The target is a bacterial N-acetyltransferase domain-containing protein.

Target sequence: MLRLEKVNGKNVWDIVKLEVSNDQKNFVAANDISIIEAYTAITGNGYAFPFGIYEDDVPVGFLMIGFDADNYWENAPKIAKGNYNLWRPMIDRNYQGKGLGRKAVRLALDFINTFPCGAAEYCWLSYEPENDVARQLYSSFGFAETDEKDGEELIAVLKL

Starting minibinder sequence: SAVLLELLFRSIEKRPDEDAGASLLEMLFRGGPPEDVFEGIARHAETDPRFRRIFEAALERARR

Predicted structure:
């Protein structure tokens, strides 16, 4: 059974050991960097929810959920204002190819749809233009690419 | 908190690029870290010369 578990002092050391395949490392930051960034969002009066992804009691991945990123991120895209985002999703290389990424995105959207930071119209995310795996995965959930970019990354949105 | 400090120190130590470490600390300092977190970082810089360089660079960037 796949579940999300909040990153905490008990599990952080297992989660930071997870790594994507070498050909994927340009598309996602290492988990230690992502967790430190989540902390800086929280101390900047923002919202960040770092999660370990667990299959049974085994950590297999990581993702973060954010809200209203323009409140603490000066270069945040316009879509970020008052909306949720999914960022830094990864599945460890030893667990890929088993549909776990799709299940993790479903769990993240289920969490977002509980509106932990209040109601919002959209969930947004971004990915590199050449990341065809991400594009196909998110399109299958109904994310639609927009004209807005986050740096060089394409922004896609899902109406909640 | 001790877990955040340990994670931060390990993350900077495993990366040879001192500019990357300075950028990471700069981001944390601009966010207004709790006093005990800042003091823990400063104490570590007193005993590790490489970390001290990174710490001092981050302070200068954050004061800009």

All structures and binding changes described here are computed predictions, not laboratory measurements.

## Variant 1

Binding is assessed for L4W+R15Y+P34L, which is predicted to bind far less strongly than its parent, the best design so far. In the parent, binder L4 in helix 1 rests against target Y39, loop residue R15 forms a salt bridge with target D32, and P34 grazes the surface. No reliable pose emerges for the variant. The lost charge or the bulky tryptophan could be responsible.

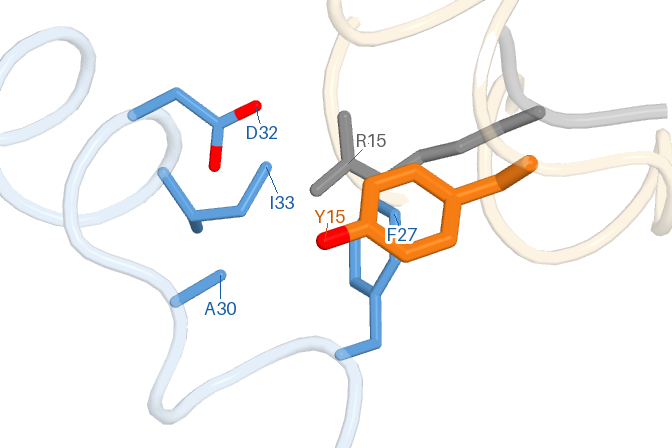
R15Y is shown near target A30, D32 and I33, with the old side chain gray, the new one orange and target residues blue. In every panel, a dashed line is a polar contact in that particular model; a bond that most other predictions lack is treated as absent in the text.

## Variant 2

E6S+L8M+L28S gives a much looser predicted binder, with no well-defined binding mode. In the parent, binder E6 lies against target W13, L8 skims target I36, and L28 in helix 2 covers target Y39 and T40. Both serines are short and polar, so they may leave these surfaces exposed.

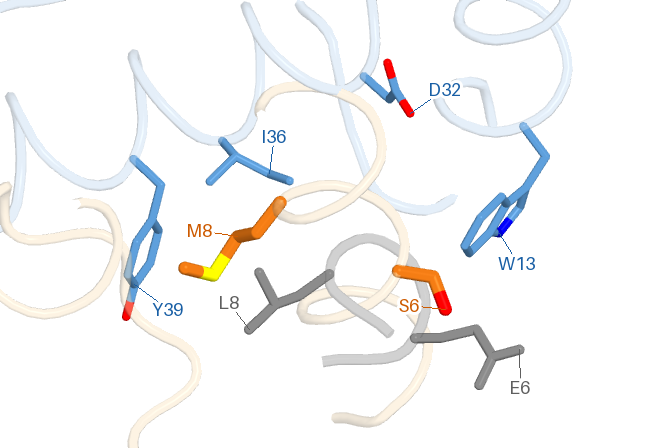
E6S and L8M are shown near target W13, D32 and I36, with the variant overlaid on the parent's pose.

## Variant 3

For L4A+L24Y+M27I, the predicted effect is strongly unfavorable, and the model cannot place the binder with confidence. All three positions make nonpolar contacts in the parent: L4 with target Y39, L24 with target I36, and M27 with target E37 and T40. Shrinking one side chain, enlarging another and branching the third plausibly spoils the fit.

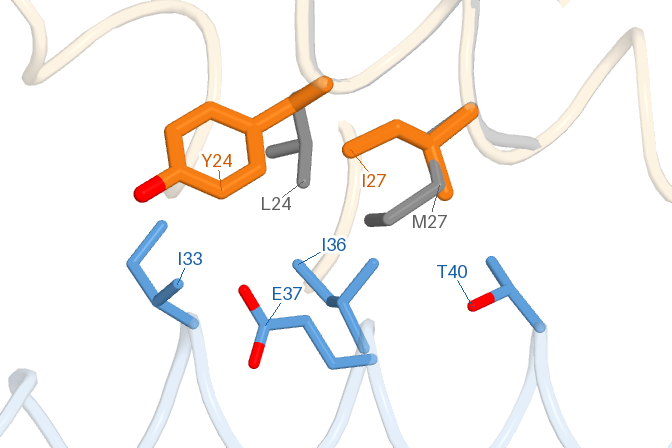
M27I and L24Y are shown near target I33, I36, E37 and T40, with the variant overlaid on the parent's pose.

## Variant 4

The K14Y+L24M variant is predicted to bind less strongly than the parent. Methionine at binder position 24 keeps the contact with target I36, whereas Y14 gives up lysine's salt bridge with target D32 and finds no lasting replacement. The missing charge pair is the likelier cause, though neither edit is tested alone.

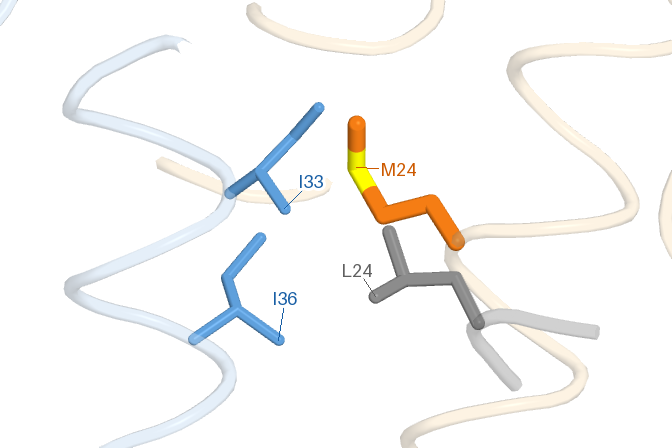
L24M is shown beside target I33 and I36.

## Variant 5

With E6Y+L7N+R10P, modelled binding is much looser and the pose uncertain. Binder L7 is central in the parent, touching target W13, D32, I35 and I36, while E6 and R10 flank that tryptophan. Asparagine puts a polar group into a largely hydrophobic site, and proline probably disrupts helix 1.

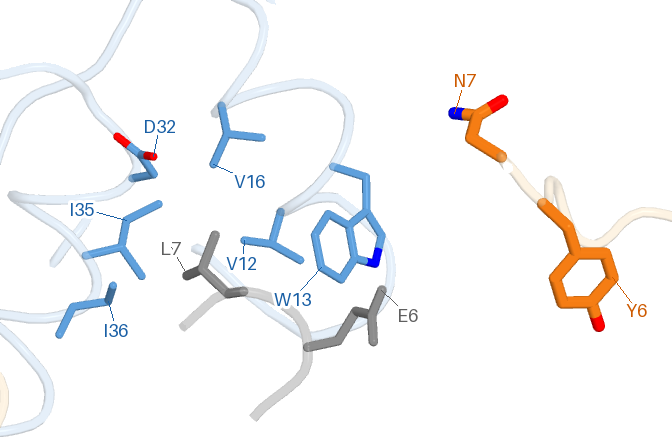
L7N and E6Y are shown near target W13, I35 and I36, with the variant overlaid on the parent's pose.

## Variant 6

The prediction for E6I+R15H is strongly unfavorable, with no dependable pose. Isoleucine puts a branched side chain where binder E6 meets target W13. Histidine, shorter than arginine and mostly uncharged, is unlikely to reproduce R15's salt bridge with target D32 or its contact with target I33.

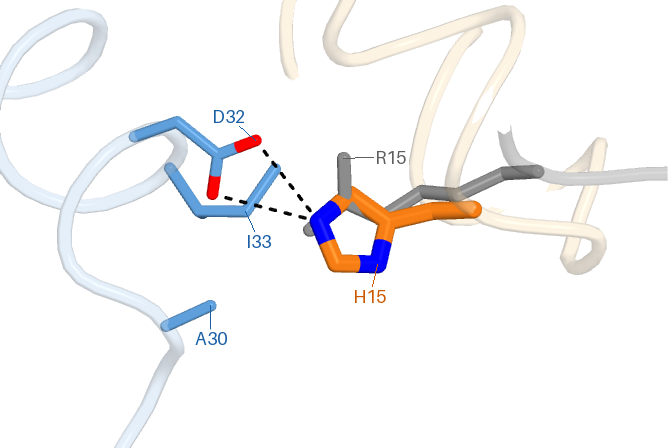
R15H is shown near target A30, D32 and I33.

## Variant 7

S11A+R15Q is expected to bind less strongly than the parent. Binder S11 loses its hydrogen bond to target D32, and Q15 loses arginine's salt bridge to the same residue while only brushing target I33. A new backbone hydrogen bond between binder G31 and target G44 apparently does not compensate.

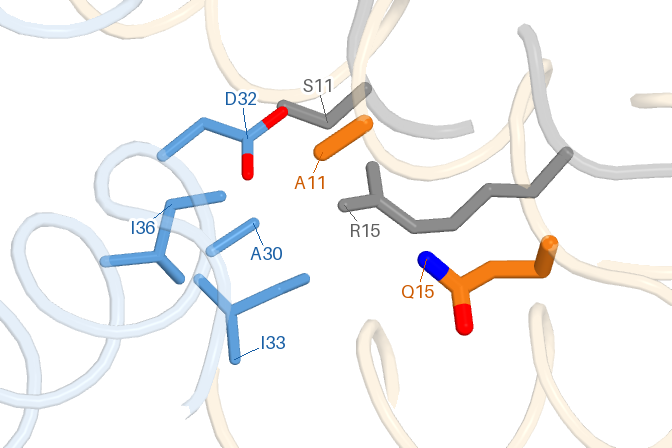
S11A and R15Q are shown near target D32, I33 and I36.

## Variant 8

S11A+L28V yields a tighter predicted binder and becomes the parent. Binder A11 sits against target D32 in place of the hydrogen bond. V28 keeps target T40 but releases Y39, and binder L8 now meets target I36. Smaller side chains may let the helices settle closer, although the edits cannot be credited separately. The serine hydrogen bond appears dispensable here, which casts suspicion on R15Q in variant 7.

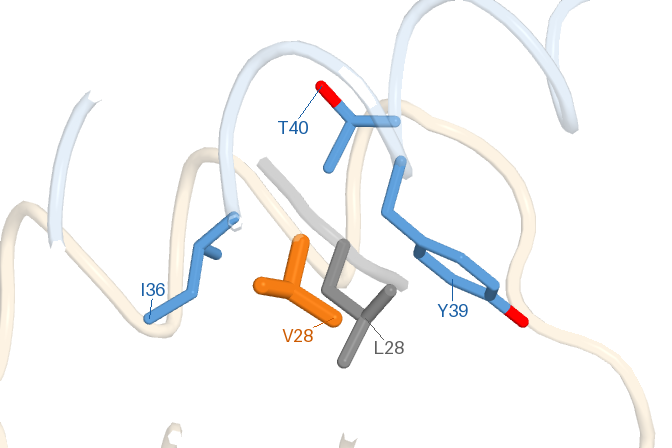
L28V is shown beside target I36, Y39 and T40.

## Variant 9

E6I+L7R+V28F is judged strongly unfavorable for predicted binding, and no credible pose is found. Arginine brings a charge into binder L7's site among target W13, I35 and I36, and phenylalanine may crowd target T40. E6I also appears in variant 6, so its position beside target W13 may contribute.

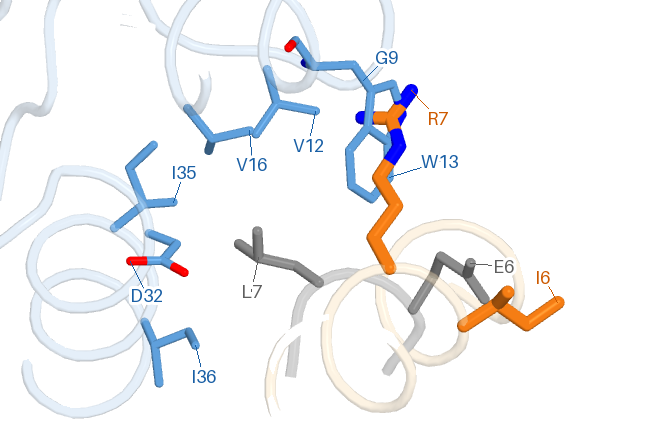
L7R and E6I are shown near target W13, D32, I35 and I36, with the variant overlaid on the parent's pose.

## Variant 10

The R10M+K14Q variant binds far less strongly in the model and has no settled pose. In the parent, binder R10 lies on target W13 and K14 pairs with target D32. Both edits remove positive charge, which plausibly weakens attraction to the aspartate and the aromatic ring.

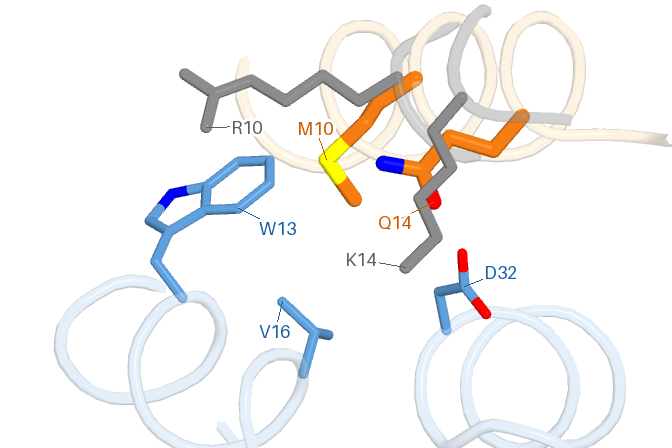
R10M and K14Q are shown near target W13, V16 and D32.

## Variant 11

P34E gives a binder predicted to be about as tight as the parent, and is not kept. Where the binder's loop proline simply touches target Y39, glutamate forms hydrogen bonds to it, one involving the backbone. Binder G31 also bonds to target G44. However, binder A11 and R15 lose their contacts with target D32, so gains and losses may cancel.

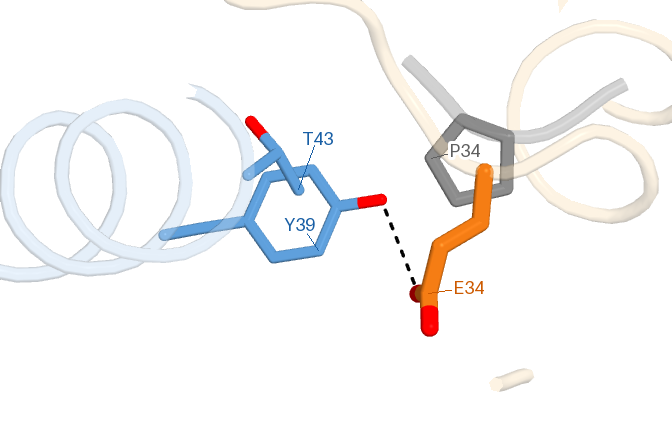
P34E is shown beside target Y39 and T43.

## Variant 12

For L24W+G31T, the computed effect is strongly unfavorable, leaving the pose unresolved. In the parent, binder L24 fits against target I33 and I36, and G31 in helix 2 makes a backbone hydrogen bond to target T43. Tryptophan may be too large, and threonine may obstruct the close approach that glycine allows.

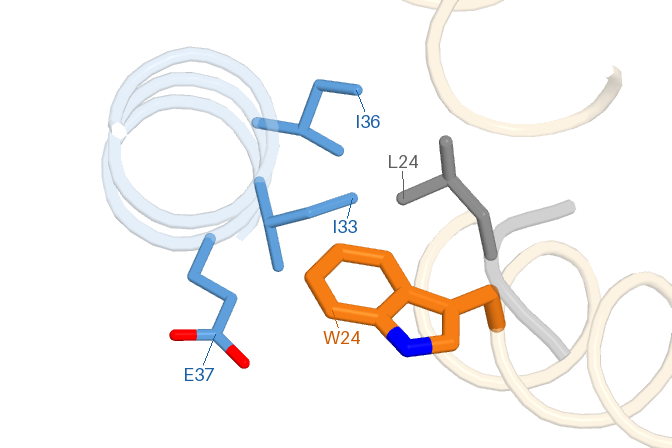
L24W is shown near target I33, I36 and E37.

## Variant 13

The L4F variant is predicted to bind more strongly and becomes the parent. Leucine at binder position 4 reaches only target Y39, whereas phenylalanine spans both I36 and Y39. This single edit is favorable even though binder V28 loses its contact with target T40, probably because the ring covers more hydrophobic surface.

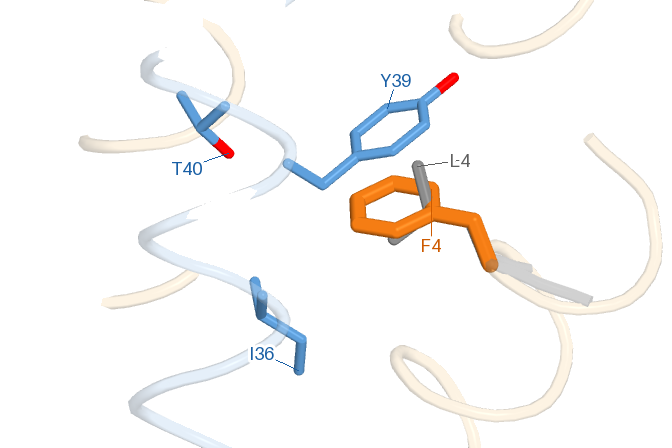
L4F is shown beside target I36, Y39 and T40.

## Variant 14

F4Y+R15V+M27H produces a much looser predicted binder that cannot be confidently positioned. Tyrosine adds a hydroxyl to the binder ring that contacts target I36 and Y39, and valine removes a salt bridge to target D32. Histidine replaces the flexible methionine lying across target I36, E37 and T40. Any of these could account for the loss.

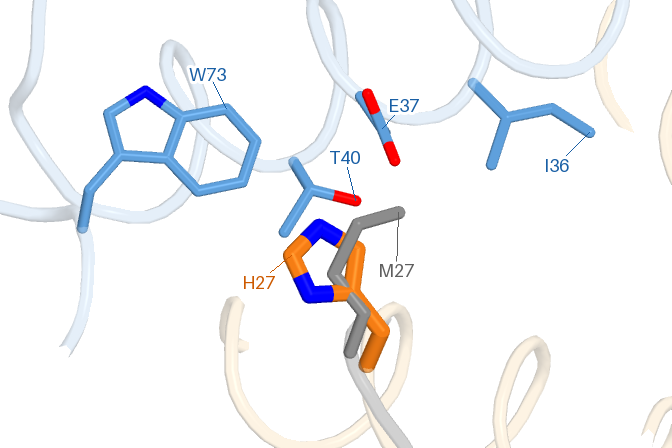
M27H is shown near target I36, E37, T40 and W73.

## Variant 15

V28A is predicted to be unfavorable. Binder V28 makes only glancing contact with target I36 and T40, and alanine retains just a trace of the latter. So small a change in contacts hardly explains the result, but valine may fill space that supports the neighboring side chains.

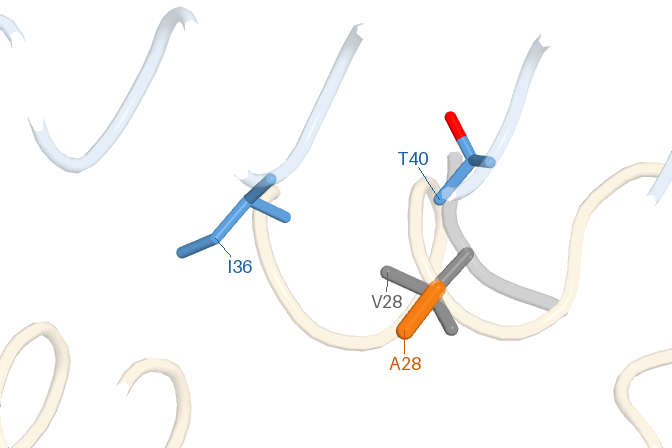
V28A is shown beside target I36 and T40.

## Variant 16

The V3Y+P34E+A58G variant binds more strongly than the parent in the model and is kept. Binder V3 touches only target G9, whereas Y3 extends across N8, G9 and V12. E34 trades proline's contact with target T43 for packing and hydrogen bonds with Y39. Position 58, in helix 4, has no persistent target contact before or after.

Elsewhere, binder L7 gains target V12, V28 regains target T40, and G31 makes a backbone hydrogen bond to target T43. P34E is neutral alone on an earlier parent, which suggests a role for Y3 without isolating it.

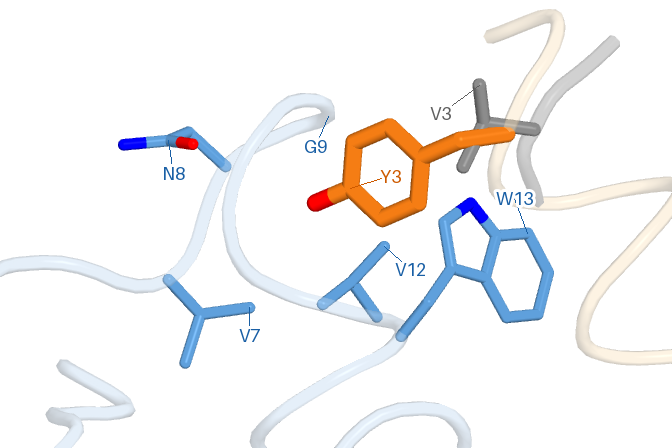
V3Y is shown near target N8, G9 and V12.

## Final design and target preferences

Variant 16 is the best design overall, carrying V3Y+L4F+S11A+L28V+P34E+A58G. Its interface is modelled with confidence, and it is predicted to bind far more strongly than the starting design.

Final sequence: SAYFLELLFRAIEKRPDEDAGASLLEMVFRGGPEEDVFEGIARHAETDPRFRRIFEAGLERARR

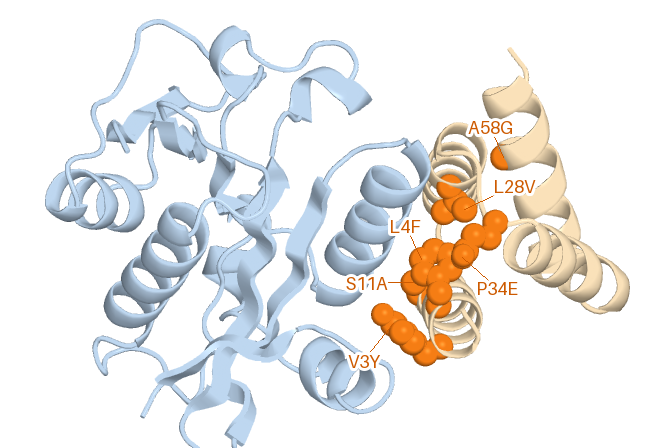
The final complex is shown with the target pale blue, the binder pale orange and side chains that differ from the start as orange spheres.

The predictions favor hydrophobic coverage of the target helix bearing I33, I36, Y39 and T40. Phenylalanine at binder position 4 has the most direct support, alongside leucines at 7, 8 and 24, methionine at 27 and valine rather than alanine at 28. Binder E6 and R10 flank target W13, and the positive charges of K14 and R15 pair with target D32, with a small alanine at 11 nearby. At the edges, binder Y3 covers target N8, G9 and V12, E34 hydrogen-bonds to target Y39, and G31 allows backbone bonds to target T43 and G44.

The predictions disfavor removing either positive charge beside target D32, placing polar or charged groups at binder position 7, putting proline in helix 1, and introducing aromatic rings at binder positions 24, 27 or 28. These cautions are tentative, since each comes from variants with several edits.